User: Which surface of the target does this binder cover? The target is a DUF2147 domain-containing protein from Alphaproteobacteria, and the sequence may be only one domain of it. The binder is a nanobody, and both chains are numbered sequentially, not by an antibody scheme.
Target: MTASAAATDVFGVWATKDGTGHVEIAPCGQSACGTVIWGEPGSGAPTDEKNPDPALRSRQIIGLRILGNFTRSPSGWVNGRIYDPKSGNTYRSEMAAQANGALHVKGCIAPMLCRTEVWRRVR
Starting nanobody: QVQLQESGGGLVQPGGSLRLSCAASGTNLSRNPNGWYRQAPGKERELVASINSGGSTNYAESVEGRFTISRDNVKNTLYLQMNSLKPEDTAMYYCRDFGSGSWGQGTQVTVSS

Co-folded model of the target and the binder:
């Protein structure tokens, strides 16, 4: 796996936009994956109860992979997926580390209907 | 404040083995993913192996099966066991803690007959 500096700057532990979750991003195969490693006590259910598949609803949020299936690019990671356990929705995703130390995590419902969240490095 | 010190590089024959170490201070390697990178002359620095906070590992295709990354959380030290070395593995090897973003100074590995 060959990774540019921008692509590898996404690795580490990040706080989600509202600060209620920490996600560890690390290499996985030829992609990058994000796993929930902490959730603020009381900020939501401990299980994946909103998942559209009833068979998956009892799984724990801590340990859950919510980012994956990215393709590396010069600007970061593209064409990936982000799962939001608070809504049960999955979005097409891109992520890129910024010069100011932030991580931009983009999620799209449709090709022209996208939103970018700003995640901050925890440690 | 954060310091990463690589050691264990050297000159080795093809087919040989080396074990690299990266001793860390000012950061706790177990709380973040860490990785080993290498940079050959005229090439970009590339990630060759990584380990996450839970101990799961990932390898570049060119080294899988030959290199093994590990971490000793008590000693706060990252390792890279390199077996079946090839001339193509010749590079400066760096460790990185993805939490602090810090790099070590590097240790040279040269594989030559």
């Amino acid at each position: 796996m060959t990774a540019s500096a921008a692509a590898t700057d996404v690795f580490g532990v990040w706080a989600t936009k509202d600060g209620t979750g920490h996600v560890e991003i690390a290499p996985c195969g030829q992609s990058a994956c994000g796993t929930v490693i902490w959730g603020e006590p009381g900020s939501g259910a401990p299980t994946d109860e909103k998942n559209p598949d009833p068979a998956l609803r009892s799984r724990q949020i801590i340990g859950l992979r919510i980012l994956g299936n990215f393709t590396r690019s010069p600007s970061g990671w593209v064409n990936g997926r982000i799962y939001d356990p608070k809504s049960g929705n999955t979005y097409r995703s891109e992520m890129a580390a910024q010069a100011n130390g932030a991580l931009h995590v983009k999620g799209c419902i449709a090709p022209m209907l996208c939103r970018t969240e700003v995640w901050r490095r925890v440690r | 404040q954060v310091q990463l010190q690589e050691s264990g590089g050297g000159l080795v024959q093809p087919g040989g083995s080396l074990r690299l170490s990266c001793a860390a201070s000012g950061t706790n390697l177990s709380r973040n993913p860490n990785g080993w990178y290498r940079q050959a002359p005229g090439k970009e620095r590339e990630l060759v192996a990584s380990i996450n906070s839970g101990g799961s590992t990932n390898y570049a295709e060119s080294v899988e099966g030959r290199f093994t990354i590990s971490r000793d959380n008590v000693k706060n030290t990252l390792y890279l066991q390199m077996n079946s070395l090839k001339p193509e593995d010749t590079a400066m090897y760096y460790c990185r803690d993805f939490g602090s973003g810090s790099w070590g100074q590097g240790t040279q590995v040269t594989v030559s007959s």

Model: It covers a patch built mainly from two stretches of strand, around Glu24 to Cys28 and Arg121 to Arg123, plus loop residues such as Asp9, Phe11 and Gly29. Every structure and binding effect discussed here is a prediction; none has been measured. In the starting model, the binder's CDR1 (Arg31, Asn32, Pro33) lies over target Arg123, Gly12 and Glu24. Its CDR2 (Ser50, Ser53, Asn58) follows Glu24 to Gly29, and its CDR3 (Arg96, Phe98) meets Asp9, Phe11 and Arg121.

User: Take CDR3 first. What does Arg96Thr + Gly99Asn do to the binder's affinity for the target?

Model: It is predicted to lower it, so the parent sequence stays as it was. Arg96 forms a salt bridge with target Asp9, and Thr96 has no steady contact. Asn99 does gain packing on Val13, Arg121 and Arg123, and its side chain hydrogen-bonds to the target backbone there. Probably the new contacts don't repay the lost charge pairing, though the two edits are not separated.

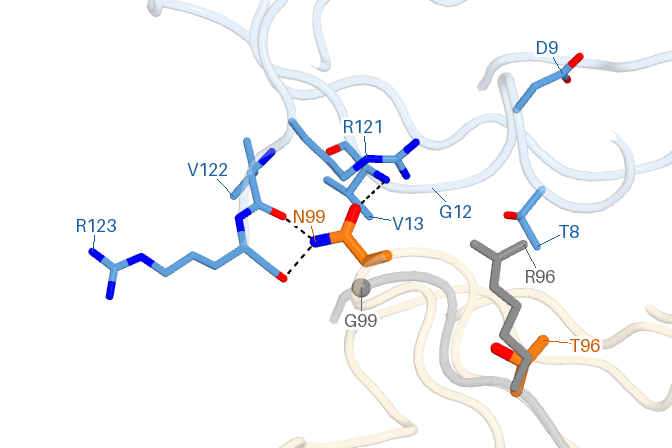
Arg96Thr and Gly99Asn, with the old side chains in gray, the new ones in orange and target residues including Asp9, Arg121 and Arg123 in blue. Only one of the repeated predictions is pictured each time, with dashes for its possible hydrogen bonds; the text follows the consensus of the predictions, so the two can differ.

User: Now CDR1 and CDR2 together. Where does the Arg31Thr + Asn52His + Asn58Ile mutant land relative to the parent sequence?

Model: Far below it, by prediction. The parent's Asn58 packs on target Pro27, Cys28 and Gly29, and its side chain hydrogen-bonds to the backbone of Gly29. Isoleucine cannot make that bond, which may contribute. The mutant has no reliable predicted placement on the target, so its own contacts can't be read, and the shares of Thr31 and His52 stay unknown.

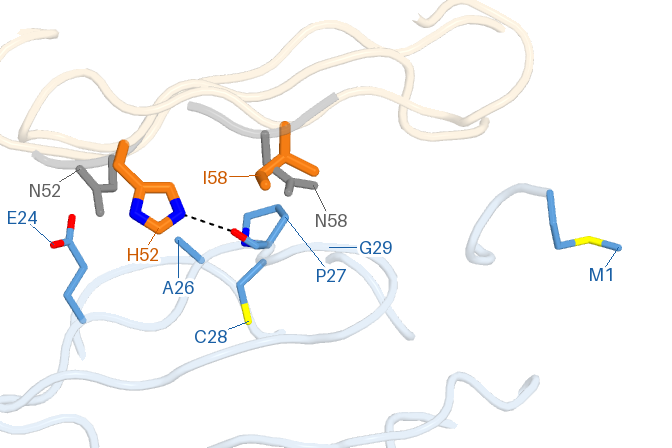
Asn58Ile and Asn52His, shown with target residues including Glu24, Pro27 and Gly29.

User: Does Arg31Ser + Asn32Lys + Asn52Ser weaken the interaction between the binder and the target?

Model: No, the interaction is predicted to tighten, and all three edits are carried into the parent sequence. Arg31 sits close to target Arg123, positive beside positive. Ser31 keeps the backbone hydrogen bond and the packing on Arg123 without that charge. Relief of repulsion is a plausible reason but an incomplete one, since Lys32 also packs on Arg123 and brings a positive charge of its own. Residue 52 makes only marginal contact with Glu24 before and after.

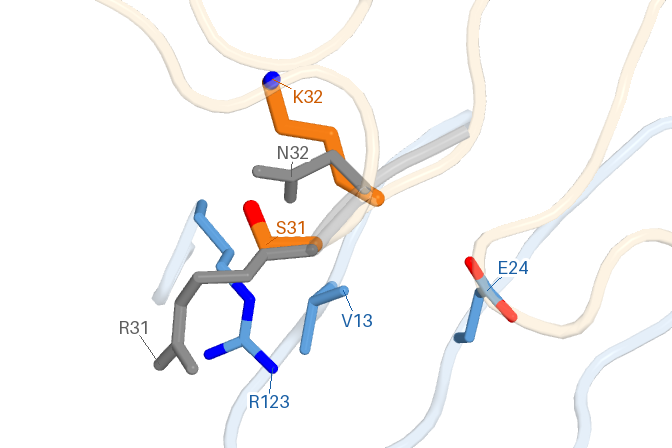
Arg31Ser and Asn32Lys beside target Val13, Glu24 and Arg123.

User: After Lys32Trp + Asn58Ser, how well does this binder bind?

Model: Probably far less well than before. Lys32 rests on target Arg123, while Asn58 holds the Gly29 backbone and packs nearby. Serine is polar but shorter, so it may not reach as asparagine does. Trp32 is a much bulkier change made at the same time, and with no dependable pose the blame can't be divided.

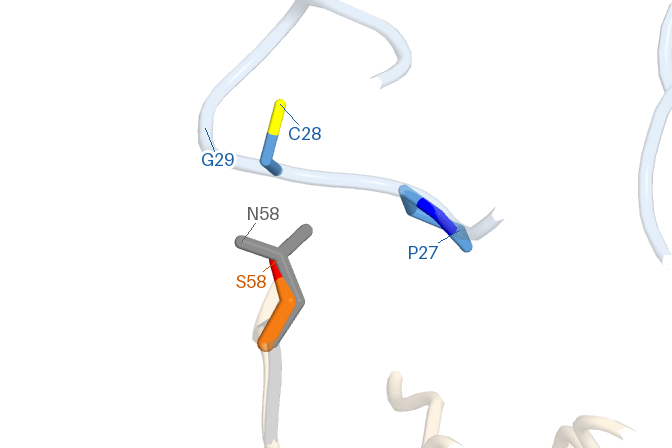
Asn58Ser laid onto the earlier design's pose, near target Pro27, Cys28 and Gly29.

User: Could you kindly advise me whether Ser31Asn + Phe98Trp weakens or strengthens the grip of this binder on the target?

Model: It strengthens it, according to the predictions, and both edits join the parent sequence. Asn31 repeats what Ser31 did at target Arg123: a backbone hydrogen bond plus packing. Trp98 likewise keeps Phe98's packing on target Phe11 and its backbone hydrogen bond to Arg121. The larger aromatic ring may cover Phe11 better, but the listed contacts don't show a gain, and Arg96 even loses a hydrogen bond to Thr8.

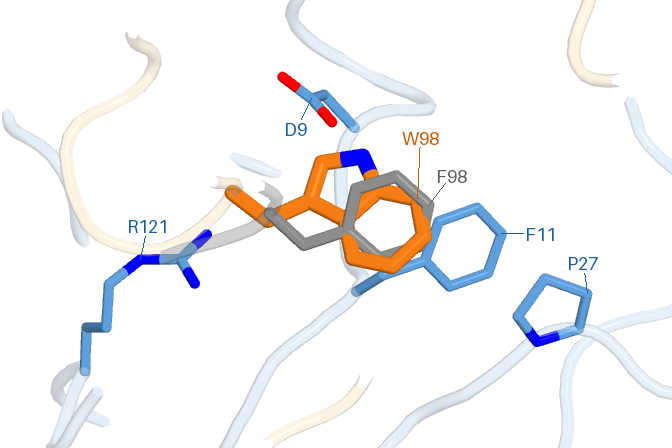
Phe98Trp with target Asp9, Phe11, Pro27 and Arg121.

User: What does Ser52Lys + Asn58Pro + Gly99Leu do to affinity?

Model: It is expected to lower it greatly. Proline at 58 has no side-chain polar group to replace asparagine's hydrogen bond to the target's Gly29 backbone, a likely part of the loss. Ser52 and Gly99 make only slight contact in the parent, with Glu24 and with Arg121 and Arg123 respectively. Their larger replacements may also interfere, but no trustworthy pose shows how.

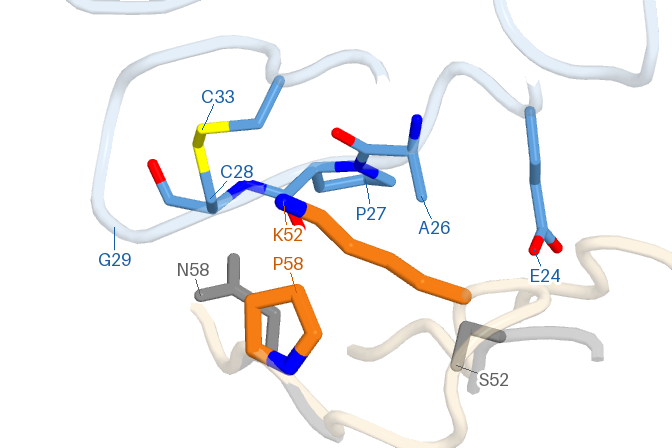
Asn58Pro and Ser52Lys laid onto the earlier design's pose, with target residues including Glu24, Pro27 and Gly29.

User: Acidic residues next. Where does Asn31Asp + Ser53Asp + Gly99Glu land relative to the parent sequence?

Model: Far below it, in the predictions. Ser53 hydrogen-bonds to target Glu24 through both backbone and side chain, so Asp53 would set negative against negative. That is a reasonable suspect. Asp31 and Glu99 would sit near target arginines, where a negative charge might look helpful, yet the combination has no settled pose.

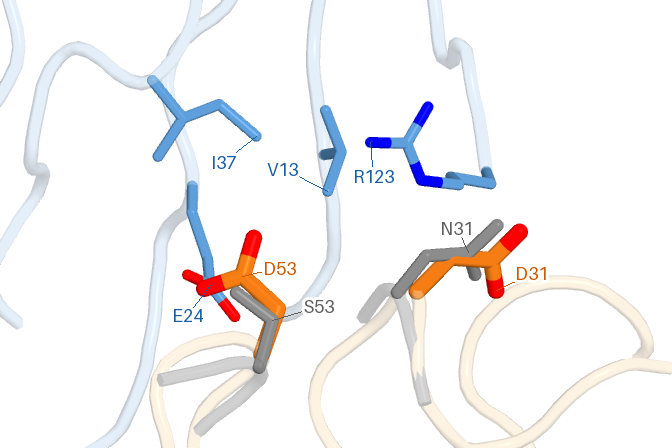
Asn31Asp and Ser53Asp laid onto the earlier design's pose, near target Val13, Glu24, Ile37 and Arg123.

User: Does Asn31Arg + Arg96Thr weaken the interaction?

Model: Yes, it is predicted to weaken it. Arg31 keeps the backbone hydrogen bond and packing on target Arg123 but brings back the like charges. Thr96 gives up the salt bridge with target Asp9. Either change could cost binding, and the pair doesn't say which matters more. New packing of the binder's Trp103 on target Ala6 evidently doesn't compensate in the model.

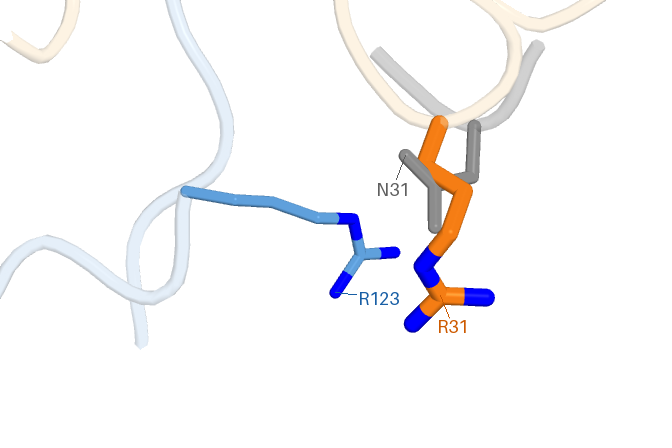
Asn31Arg beside target Arg123.

User: After Asn58Tyr + Gly99Asp, how well does this binder bind?

Model: Probably far less well than before. Tyrosine can still hydrogen-bond, but it is much larger than the asparagine that fits against target Pro27, Cys28 and Gly29, so crowding is possible. Asp99 changes a glycine that only grazes Arg121 and Arg123. The prediction finds no convincing placement, leaving the cause open.

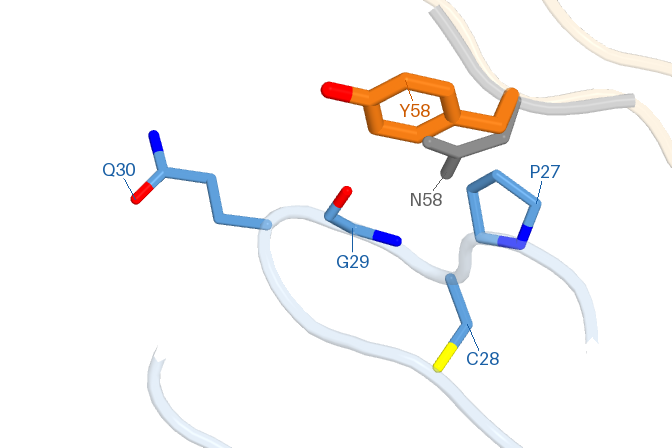
Asn58Tyr laid onto the earlier design's pose, with target Pro27, Cys28, Gly29 and Gln30.

User: Could you advise me whether Asn31Tyr + Ser53His weakens or strengthens the grip?

Model: It weakens it severely, by prediction. Both positions do clear work in the parent: Asn31 at target Arg123, and Ser53 through its paired hydrogen bonds to Glu24. Both replacements are considerably bulkier, which may disturb a close fit. Without a firm pose, neither can be singled out.

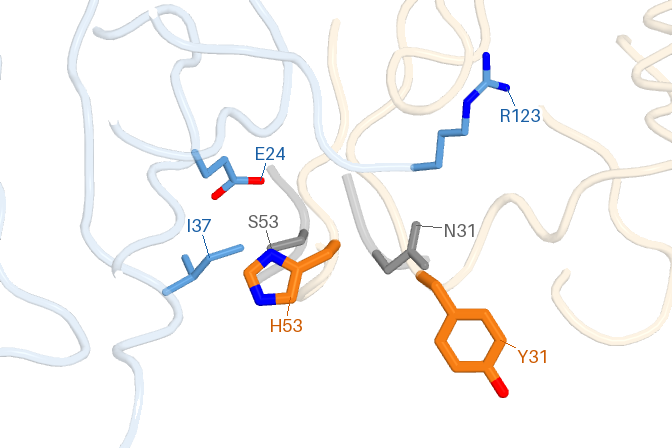
Ser53His and Asn31Tyr, with target Glu24, Ile37 and Arg123.

User: What does Pro33Lys + Arg96Gln + Trp98Met do to affinity?

Model: It is predicted to lower it by a large margin. Pro33 packs on target Gly12 and Glu24, Arg96 pairs with Asp9, and Trp98 covers Phe11. Gln96 removes the charge and Met98 removes the aromatic ring, so two anchors probably suffer at once. Lys33 could in principle attract Glu24, but no rescue appears.

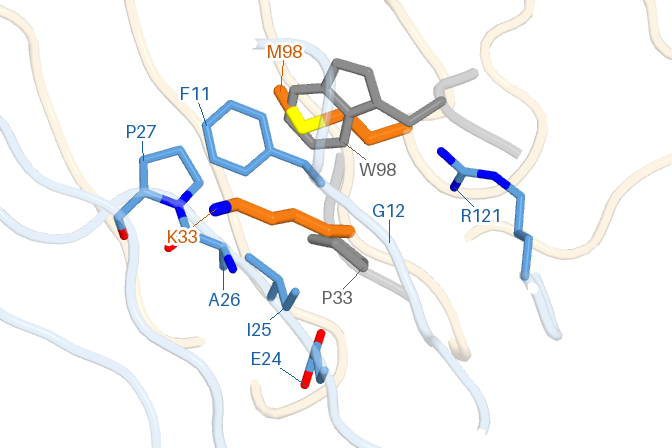
Pro33Lys and Trp98Met laid onto the earlier design's pose, near target residues including Phe11, Gly12, Glu24 and Arg121.

User: Where does Asn31Arg + Ser52Asn + Trp98Phe land?

Model: Below the parent sequence, by prediction, though the pose survives. Phe98 retains the packing on target Phe11 and the backbone bond to Arg121. Asn52 now packs on Glu24, and Gly99 gains a backbone hydrogen bond to Arg121. Against that, Arg31 again faces Arg123 with like charge, and the ring at 98 is smaller. Those are the likelier costs, not separable here.

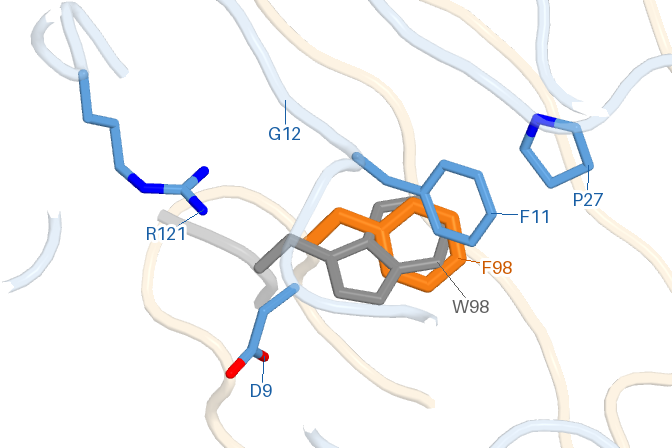
Trp98Phe with target residues including Asp9, Phe11 and Arg121.

User: Does Ser52Leu + Arg96His + Trp98Lys weaken the interaction?

Model: Yes, and strongly, the predictions say. Lys98 replaces an aromatic ring over target Phe11 with a flexible charged chain, a poor match for that surface. His96 is shorter than arginine and often uncharged, so its pairing with Asp9 is less assured. Leu52 adds a greasy side chain near Glu24. No pose is reliable enough to rank these.

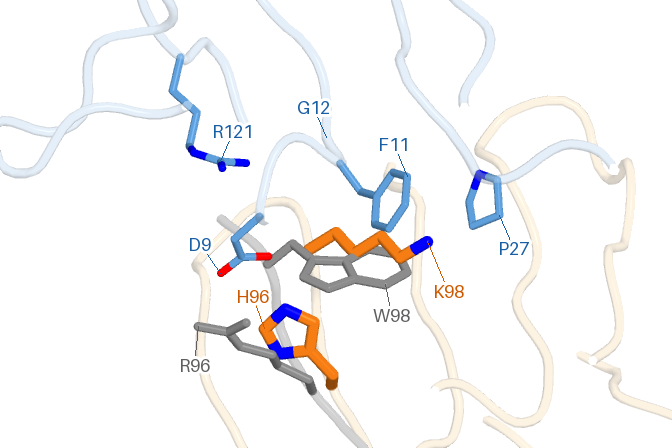
Trp98Lys and Arg96His laid onto the earlier design's pose, with target residues including Asp9, Phe11 and Arg121.

User: After Pro33Lys + Ser50Ile + Arg96Lys, how well does this binder bind?

Model: Probably far less well than before. Lys96 keeps the positive charge facing target Asp9, so loss of charge there can't be the explanation. Ser50 is a small residue packed on target Pro27, and Ile50 may be too bulky for the space. Lys33 also replaces the compact proline at Gly12 and Glu24, so the cause remains shared.

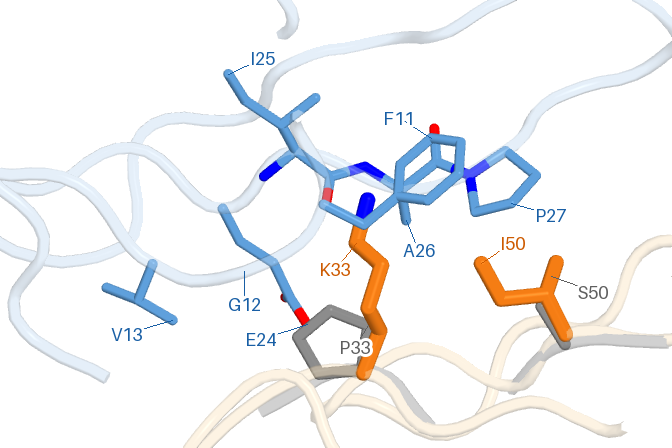
Pro33Lys and Ser50Ile laid onto the earlier design's pose, near target residues including Gly12, Glu24 and Pro27.

User: Could you advise me whether Ser50Asp + Ser53Lys weakens or strengthens the grip?

Model: It is predicted to weaken it greatly. Asp50 puts a charge against target Pro27, which offers a nonpolar side chain and no partner for it. Lys53 has the opposite charge to Glu24, yet that attraction doesn't save the mutant. The longer side chain may not fit where serine does, but the model gives no stable view.

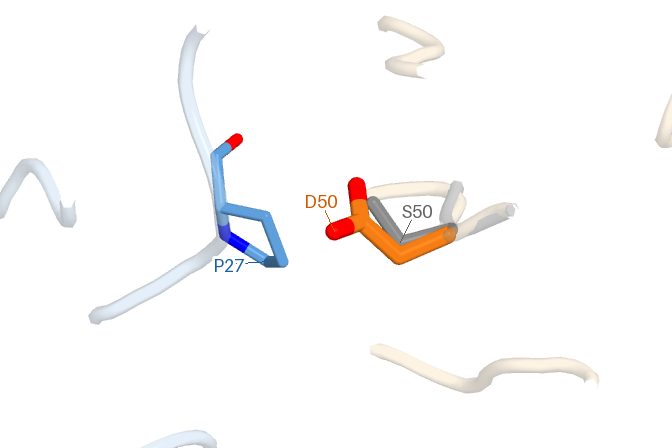
Ser50Asp laid onto the earlier design's pose, beside target Pro27.

User: And what does Ser50Asn + Ser53Gly + Trp98Gln do to affinity?

Model: It is expected to lower it sharply. Gly53 has no side chain to hydrogen-bond with target Glu24, and Gln98 has no aromatic ring for Phe11. Asn50 is also larger than the serine on Pro27. All three losses are plausible contributors, and none is isolated.

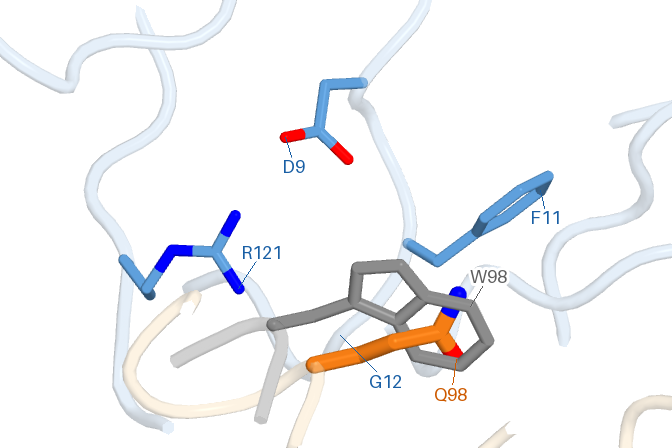
Trp98Gln laid onto the earlier design's pose, with target Asp9, Phe11, Gly12 and Arg121.

User: Which design stands as the best, then, and how does it compare with the start?

Model: It is the parent sequence that came out of Ser31Asn + Phe98Trp. Relative to the start it carries Arg31Asn, Asn32Lys, Asn52Ser and Phe98Trp, and it is predicted to bind far better, with a confident modelled interface.
Best design: QVQLQESGGGLVQPGGSLRLSCAASGTNLSNKPNGWYRQAPGKERELVASISSGGSTNYAESVEGRFTISRDNVKNTLYLQMNSLKPEDTAMYYCRDWGSGSWGQGTQVTVSS

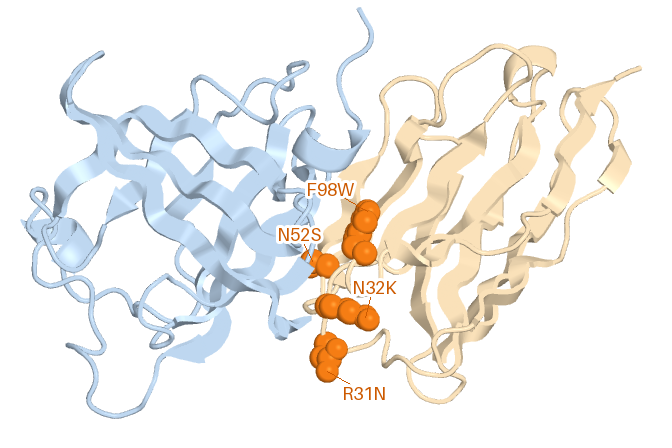
The whole final complex, target in pale blue and binder in pale orange, with the side chains that differ from the start as orange spheres.

User: What does this target want from a binder?

Model: The predictions favor keeping asparagine at 58, for the Gly29 backbone, and small serines at 50 and 53, against Pro27 and Glu24. They also favor proline at 33 over lysine, the only alternative tried. At 96, arginine suits Asp9; threonine, glutamine, histidine and even lysine all appear in losing mutants, so positive charge alone may not be enough. At 98, a broad aromatic fits Phe11: tryptophan looks best and phenylalanine is tolerated, while methionine, lysine and glutamine accompany large losses.

Near Arg123, position 31 favors a small, uncharged polar residue, serine or asparagine, over arginine, aspartate or tyrosine. Lysine at 32 belongs to the improved designs, despite its charge. Serine at 52 and glycine at 99 are best left alone, since no change from either helps. What to avoid, then, is bulk along CDR2, a second arginine facing Arg123, and the loss of the Asp9 and Phe11 contacts. Every mutant combines edits, so these are leanings for each position, not proven single effects.